Designing a nanobody against a PucR family regulator

The target is a PucR family transcriptional regulator from Actinomycetes, possibly just one domain of it: MSPSKDLLRTAEVFLDAGGVASIAAAHLHVHRTTLYYRLSRITETTGLDLQDGLDRLTLHLAIKAAKVCGYL

The starting nanobody, numbered sequentially along its chain: QVQLVESGGGLAKPGGSLRLSCVATGTDLRYGIVGWYRQAPGKDRELVAEINILGSTNYADSVKGRFTISRDDAKNAVYLQMSDLKSEDTAVYYCNIDIPPSGPDSSSHESYWGQGTRVTVSS

Co-folded model of the target and the binder:
Amino acid sequence: MSPSKDLLRTAEVFLDAGGVASIAAAHLHVHRTTLYYRLSRITETTGLDLQDGLDRLTLHLAIKAAKVCGYL
Amino acid sequence: QVQLVESGGGLAKPGGSLRLSCVATGTDLRYGIVGWYRQAPGKDRELVAEINILGSTNYADSVKGRFTISRDDAKNAVYLQMSDLKSEDTAVYYCNIDIPPSGPDSSSHESYWGQGTRVTVSS
Repeated sequence: MSPSKDLLRTAEVFLDAGGVASIAAAHLHVHRTTLYYRLSRITETTGLDLQDGLDRLTLHLAIKAAKVCGYL
Repeated sequence: QVQLVESGGGLAKPGGSLRLSCVATGTDLRYGIVGWYRQAPGKDRELVAEINILGSTNYADSVKGRFTISRDDAKNAVYLQMSDLKSEDTAVYYCNIDIPPSGPDSSSHESYWGQGTRVTVSS
């Protein structure tokens, strides 16, 4: 899987889990250090703050819309 | 080689303050989960405070409102500001970093510890 798809999958799982890192890490079968590292890459790439509720909503909707439209 | 060197421990009176420092070499603290743990005589090592890669902090209930963790990226250092010290805070304090592994197994991590710095709070 490409690094970009790993980051997007990580973001989706984290957001689906309501921002609960332990749940997301378990679902992804990664240690929380890897989870946070991937989330930091998403923050750098998008400029969004994943601790902010509106930024979470923005990213979450974008991912779901892209999947429905066939971009992912 | 990853090394963590703690300093700033010592003797304090109840109600006093101390500032612990931990300087890292061989790793960049921004890319790990960095924290302070303590171990009192006869007790297990316990988490005191941590700061994750996103900059969010987590504290043990027993120190909330009294201790503050912070990170100085330029010095590659993490600090623990301890205020309103109590005798129950007496312990050896350890600096720790957990980082993603260099190998392919993302379900694991690498963990590094300092040698510890002693804090004694007594009247």

All structures and binding effects here are model predictions, and experiments might show something different.

What happens with leucine in place of the nanobody's Ile53 and asparagine in place of Ser56? Predicted affinity holds steady, so the starting design remains the parent. In CDR2, leucine keeps isoleucine's contacts with target Tyr36 and Tyr37 and also reaches Ser40. Asparagine, like serine, only grazes target Gln51. Both swaps preserve the general chemistry.

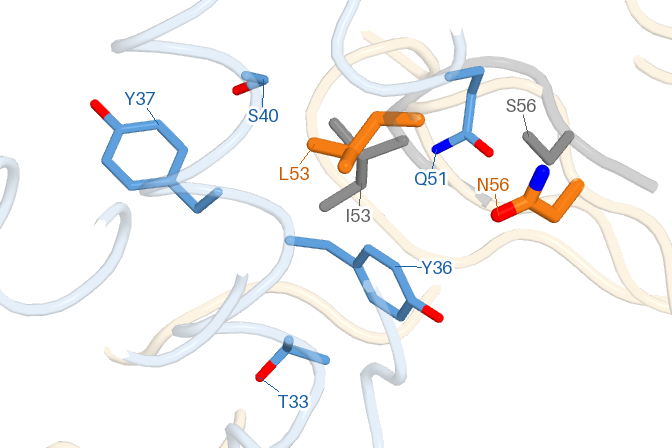
Leucine at 53 and asparagine at 56 near target Tyr36, Tyr37, Ser40 and Gln51, with old side chains gray, new ones orange and target residues blue. Each close-up shows one of several predicted models, with close polar atoms joined by dashes; the text follows the consensus of the predictions, so the two can differ.

How does tryptophan in place of Glu50 fare? Predicted affinity falls, and the swap is dropped. This CDR2 glutamate forms a salt bridge with target Arg32, which a bulky, neutral ring cannot reproduce. The variant has no reliable modelled position, so charge and size are both suspects.

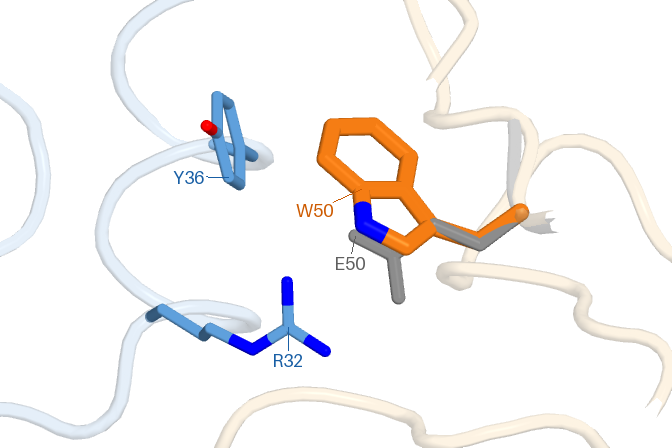
Tryptophan at 50, overlaid on the parent's pose, beside target Arg32 and Tyr36.

What about proline in place of Ser107, in CDR3? This variant is predicted to bind worse and is set aside. The serine only brushes target His29, Val30 and His31, and the proline version cannot be placed with confidence. Proline may restrict the loop where neighboring Ser106 makes a backbone hydrogen bond to target His31.

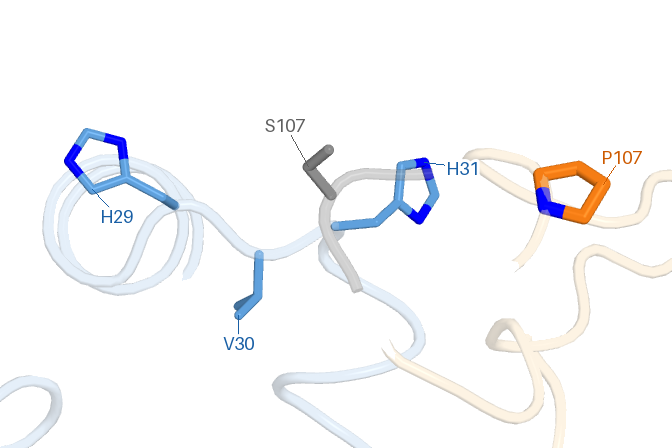
Proline at 107, overlaid on the parent's pose, near target His29, Val30 and His31.

And valine in place of Ser106? Predicted affinity rises, making this the new parent. The backbone bond to target His31 survives, as does the contact with Val30, while the one with Thr34 fades. No contact is added, but a branched, nonpolar side chain plausibly suits the target's valine better than a hydroxyl does.

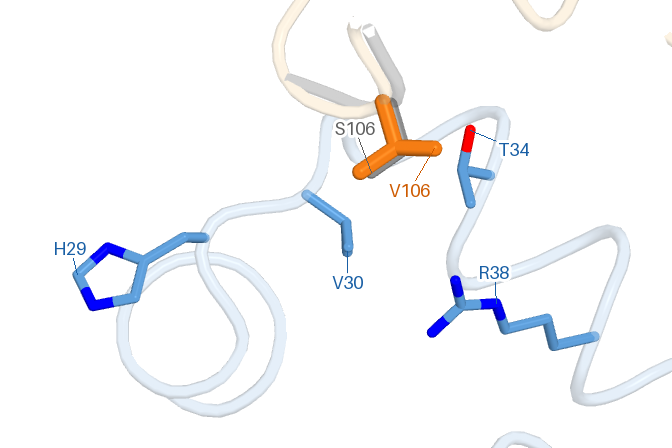
Valine at 106 among target His29, Val30, Thr34 and Arg38.

What comes of combining glutamate in place of Ile33, phenylalanine in place of Ile53, histidine in place of Val106 and threonine in place of His109? Predicted affinity drops sharply, and the parent stands. In the parent, Ile33 of CDR1 rests against target Arg32, Thr33 and Tyr36, His109 hydrogen-bonds to target His31, and the other two residues supply nonpolar contacts. With all of these altered and no trustworthy pose, the blame cannot be divided.

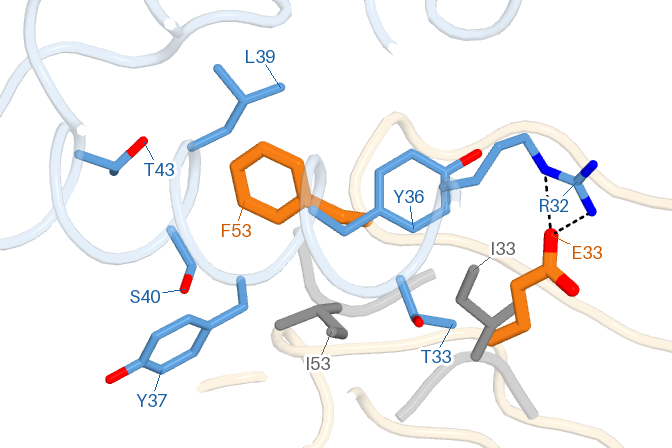
Phenylalanine at 53 and glutamate at 33, with target Arg32, Thr33, Tyr36 and Tyr37.

How do glycine in place of Ile53 and glutamate in place of Asp98 work out? The pair is expected to enhance affinity and is carried forward. In CDR3, Asp98 only skims target Thr33, whereas the longer glutamate forms a salt bridge with Arg32. Glycine gives up the snug contacts with target Tyr36 and Tyr37. Meanwhile, the binder's Leu54 trades target Ser40 for Leu50, and His109 gains target Thr33. The salt bridge is an appealing explanation, though neither swap is tested alone.

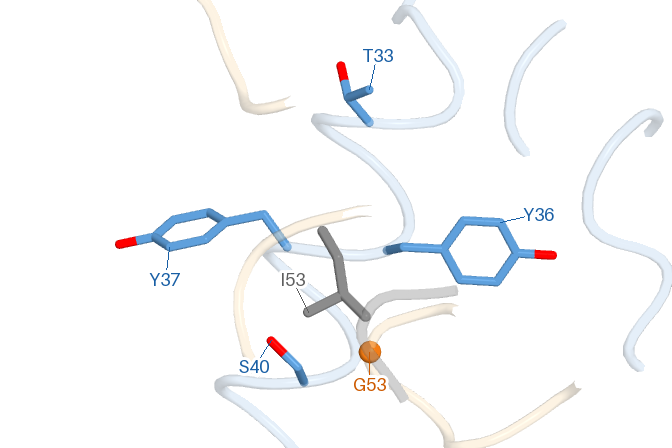
Glycine at 53 beside target Thr33, Tyr36, Tyr37 and Ser40.

What does glutamine in place of Glu50 do? Predicted affinity decreases, so glutamate stays. Glutamine is nearly the same shape but neutral, and the salt bridge to target Arg32 dwindles to a glancing contact. That points to the charge, even with Glu98 also serving this arginine.

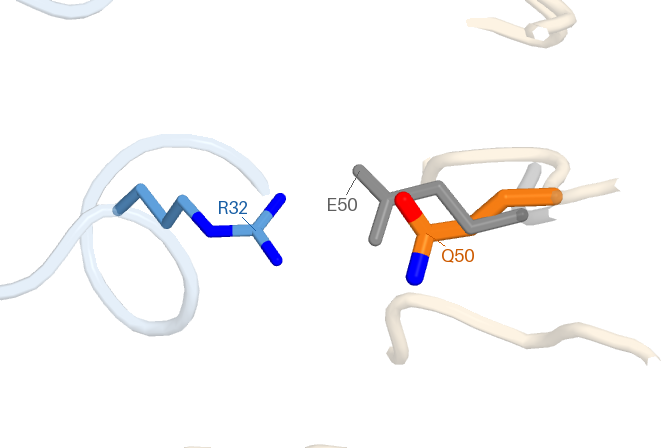
Glutamine at 50 next to target Arg32.

What follows from threonine in place of Ile33, tyrosine in place of Ser56, lysine in place of Glu98 and leucine in place of Pro100? The design is predicted to bind much worse and goes no further. Lysine puts a positive charge where glutamate paired with target Arg32. Also at stake are Ile33's packing, the parent's hydrogen bond from Ser56 to target Gln51, and Pro100's fit against target Thr33 and Tyr37. Repulsion is plausible, but no dependable pose emerges to show it.

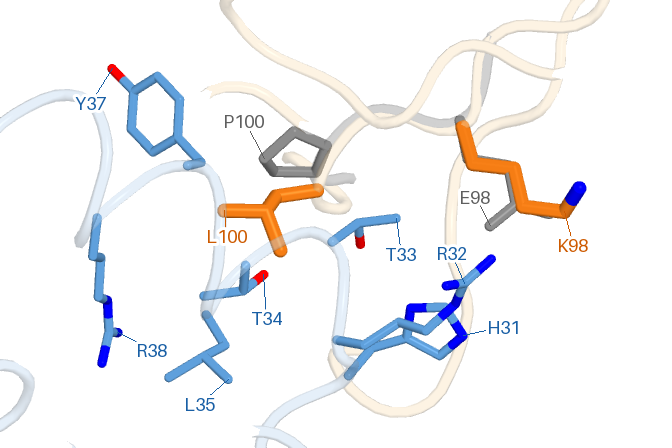
Leucine at 100 and lysine at 98, overlaid on the parent's pose, near target Arg32, Thr33 and Tyr37.

What is the effect of phenylalanine in place of Tyr31, in CDR1? Predicted affinity is about the same, and the parent is kept. Removing the hydroxyl costs a hydrogen bond to target Glu44, but the ring still lies against Tyr37 and Arg41 and adds Ser40. The binder's Glu98 also picks up target Thr33. The ring seems to matter more than its hydroxyl.

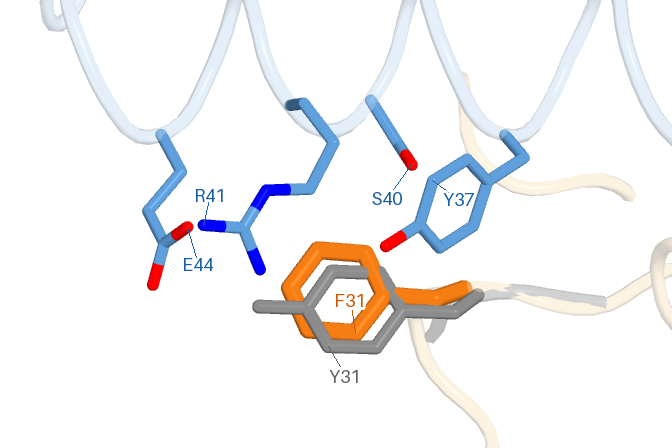
Phenylalanine at 31 with target Tyr37, Ser40, Arg41 and Glu44.

What about arginine in place of Ser107 together with proline in place of Ser108? Predicted affinity falls steeply, and both are discarded. The serines touch the target only lightly, and their replacements make no lasting contact. The binder's Val106 loses both target Val30 and its backbone bond to His31, while Leu54 loses target Gln51. The pair probably reshapes CDR3 at a neighbor's expense.

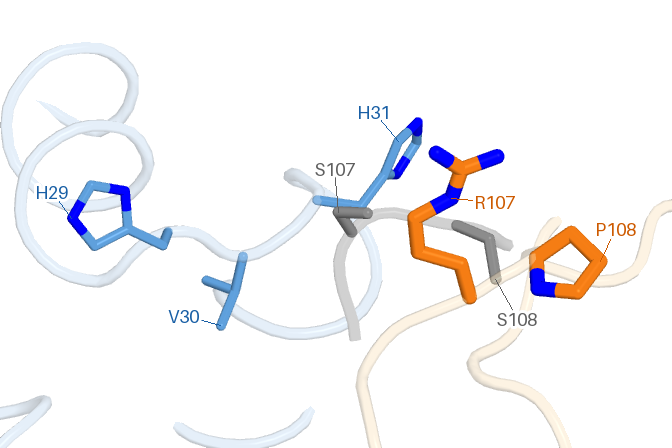
Proline at 108 and arginine at 107 near target His29, Val30 and His31.

How does isoleucine in place of Leu54 compare? Predicted affinity increases, and the swap joins the parent. Isoleucine keeps leucine's contacts with target Tyr36, Leu39 and Leu50, though not Phe14. Side-chain packing against target Gln51 gives way to hydrogen bonds from the backbones of Ile54 and Gly55. The different branching may seat CDR2 better while still covering the hydrophobic patch.

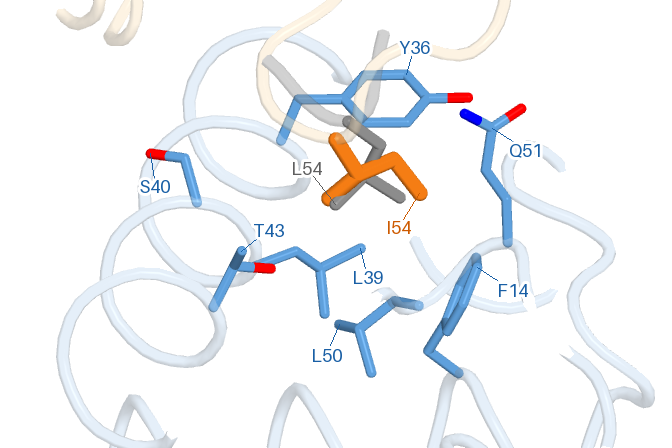
Isoleucine at 54 among target Phe14, Tyr36, Leu39, Leu50 and Gln51.

What happens with proline in place of Glu50, aspartate in place of Asn52, glutamate in place of Gly53 and arginine in place of Pro101? Together they are expected to reduce affinity greatly, and none is kept. Glu50's salt bridge to target Arg32 is forfeited, and acids arrive beside target Tyr36, to which Asn52 was hydrogen-bonded. Pro101 had only a faint contact with target Thr34. The binding geometry is too uncertain to separate these effects.

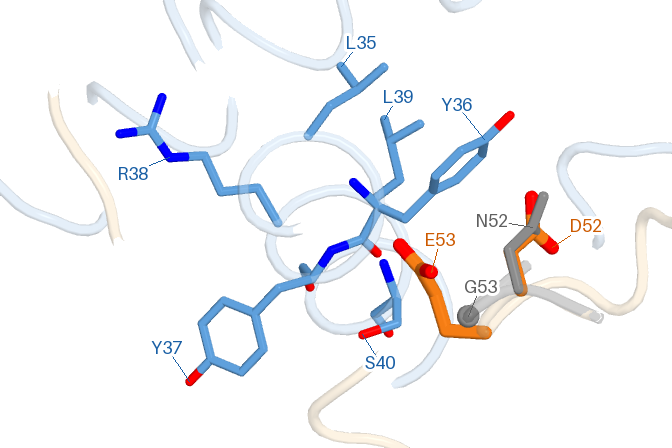
Glutamate at 53 and aspartate at 52, overlaid on the parent's pose, near target Tyr36, Tyr37 and Ser40.

How about asparagine in place of Tyr31, valine in place of Ile33, aspartate in place of Glu98 and threonine in place of Ser108? Predicted affinity decreases substantially, leaving the parent unchanged. Asn31 keeps target Tyr37 but loses Arg41 and Glu44. Val33 retains only target Tyr36, Asp98 makes no salt bridge to target Arg32, and position 108 stays peripheral. The shorter side chains apparently fall short of their partners, though their individual costs are unknown.

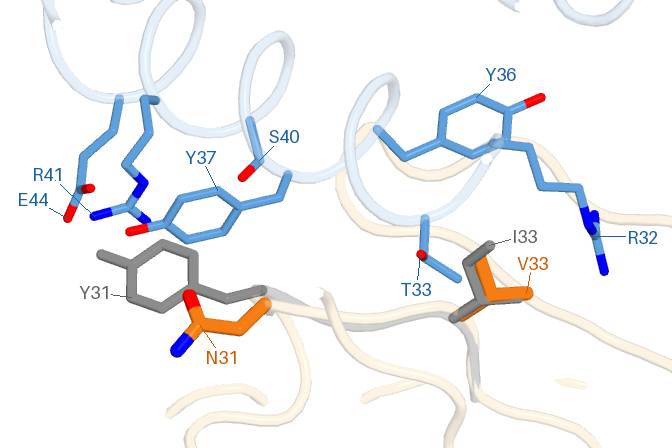
Asparagine at 31 and valine at 33, with target Arg32, Thr33, Tyr36, Tyr37, Arg41 and Glu44.

What does serine in place of Glu50 bring? It is predicted to bind worse, so Glu50 remains. The small side chain has no stable contact with target Arg32 or anything else on the target. Large, similar-sized and small neutral replacements have each lowered predicted affinity, which suggests the shared cause is the missing salt bridge.

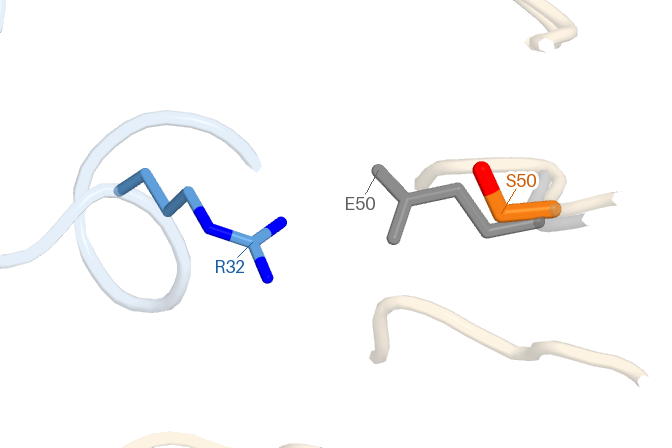
Serine at 50 and target Arg32.

What results from asparagine in place of Tyr31, lysine in place of Glu50, isoleucine in place of Asn52 and asparagine in place of Ile99? Predicted affinity plunges, and the set is rejected. It removes the ring against target Tyr37, reverses a charge facing Arg32 and eliminates a side chain able to hydrogen-bond to Tyr36. Ile99 had only grazed target Thr33. Several losses could contribute, and the modelled arrangement is too doubtful to rank them.

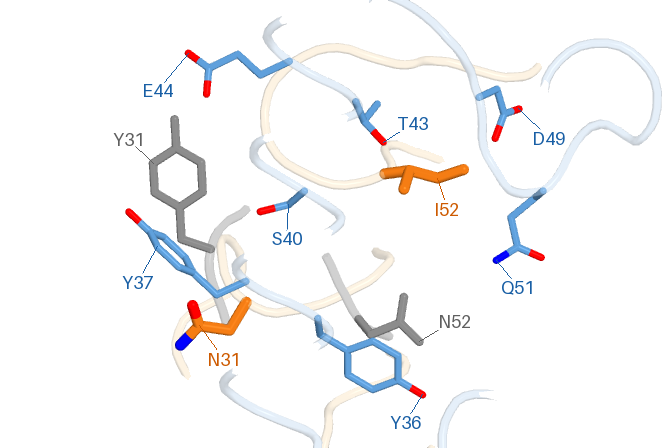
Asparagine at 31 and isoleucine at 52, with target Tyr36, Tyr37, Ser40 and Glu44.

How do tryptophan in place of Ile33 and histidine in place of Gly55 fare? The variant is predicted to bind far worse and is dropped. Trp33 meets target Arg32 and Tyr36 but loses Thr33, and His55 lacks glycine's backbone bond to target Gln51. The binder's Glu98 gains a hydrogen bond to target Thr33, but Asn52 and Ser56 lose theirs, and Ile54 leaves target Leu50. Added bulk at either position may push CDR2 out of place.

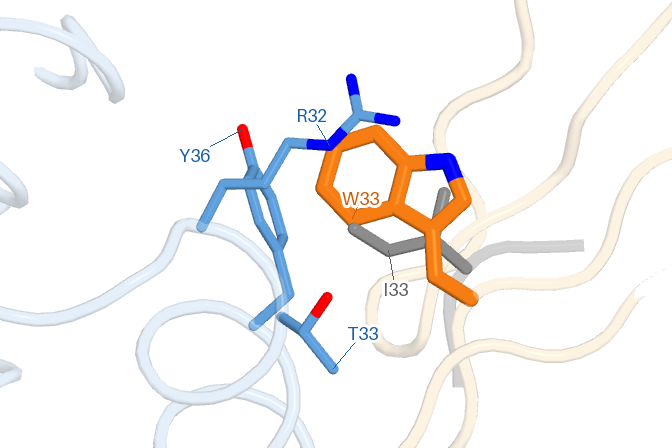
Tryptophan at 33 against target Arg32, Thr33 and Tyr36.

What about valine in place of Ile99? Predicted affinity is essentially unchanged, and the parent stays as it is. Either side chain merely brushes target Thr33, although the neighboring Pro100 now settles against that threonine. This CDR3 position seems to tolerate a small trim.

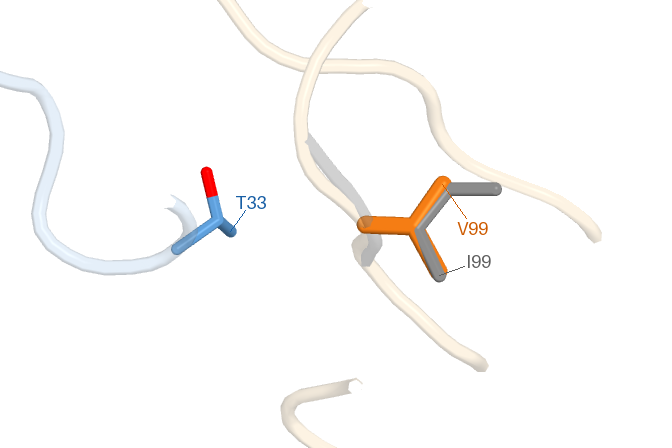
Valine at 99 near target Thr33.

What comes of valine in place of Leu29, asparagine in place of Gly55, valine in place of Ile99 and methionine in place of Ser107? Predicted affinity rises, and all four enter the parent. Methionine nestles against target His29 and Val30, which serine only skimmed. Position 29 stays clear of the target, and Pro100 again gains target Thr33. The binder gives up hydrogen bonds from positions 55 and 56 to target Gln51, and from Asn52 to target Tyr36. Since Val99 alone was neutral, methionine's nonpolar contact is a plausible contributor, but it is not isolated.

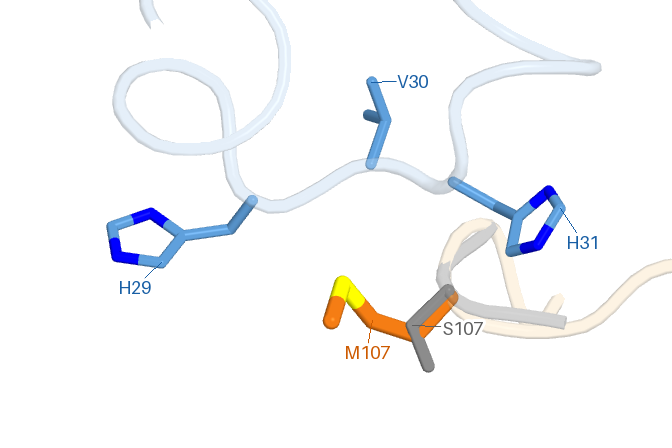
Methionine at 107 with target His29, Val30 and His31.

And tyrosine in place of Gly53? Predicted affinity falls a long way, so glycine stays. Tyrosine makes richer local contacts, lying against target Tyr36, Tyr37 and Ser40 and hydrogen-bonding to the backbone of target Thr33. Elsewhere, however, the binder's Arg30 loses its salt bridge to target Glu44, Tyr31 loses target Arg41, and Ile54 loses target Leu50. Isoleucine and leucine were accommodated here earlier, but the larger ring appears to displace its neighbors.

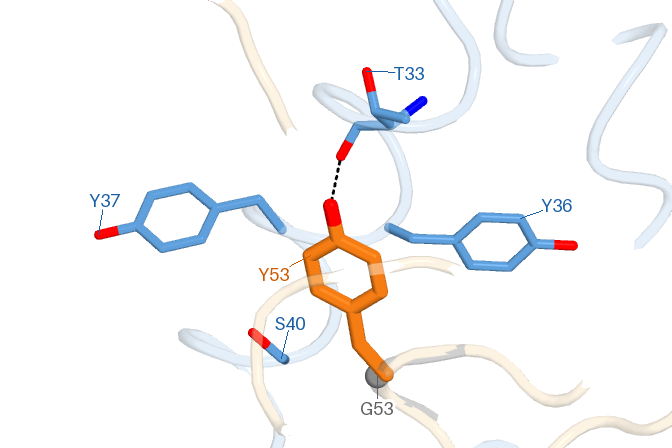
Tyrosine at 53 among target Thr33, Tyr36, Tyr37 and Ser40.

The best design overall is that parent, carrying Val29, Gly53, Ile54, Asn55, Glu98, Val99, Val106 and Met107. It has a confidently modelled interface and is predicted to bind far better than the start: QVQLVESGGGLAKPGGSLRLSCVATGTDVRYGIVGWYRQAPGKDRELVAEINGINSTNYADSVKGRFTISRDDAKNAVYLQMSDLKSEDTAVYYCNIEVPPSGPDVMSHESYWGQGTRVTVSS

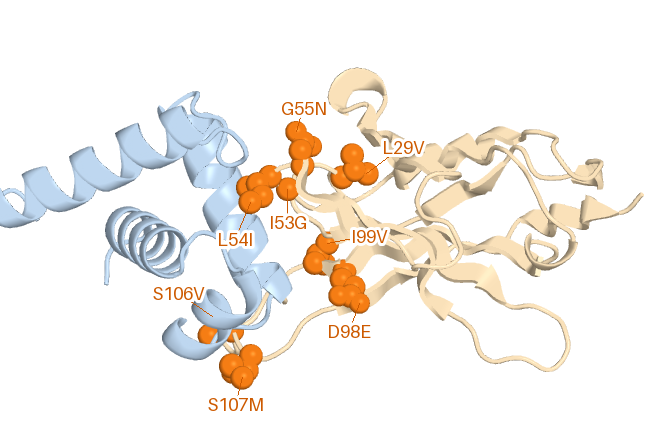
The final complex, with the target pale blue, the nanobody pale orange and side chains that differ from the start shown as orange spheres.

What does this target want from a binder? The predictions favor negative charge facing target Arg32, most clearly from Glu50 and probably also from Glu98. They favor branched nonpolar residues at binder position 54, against target Phe14, Tyr36, Leu39 and Leu50, and at 106, against target Val30. The backbone bond from 106 to target His31 looks worth preserving, with His109 and possibly Met107 supporting that end of the interface.

The favored design also keeps an aromatic ring at 31 against target Tyr37 and Arg41, and Arg30 paired with target Glu44. Ile33, Asn52 and Pro100 cover the surface around target Thr33, Tyr36 and Tyr37, though these three were only changed in combinations. The predictions argue against losing the charge at 50, a large ring at 53 and proline at 107. Less certainly, they discourage lysine facing target Arg32, proline at 108 and a shorter or bulkier residue at 33. Across these rounds, a new contact is worth little if it costs the contacts around it.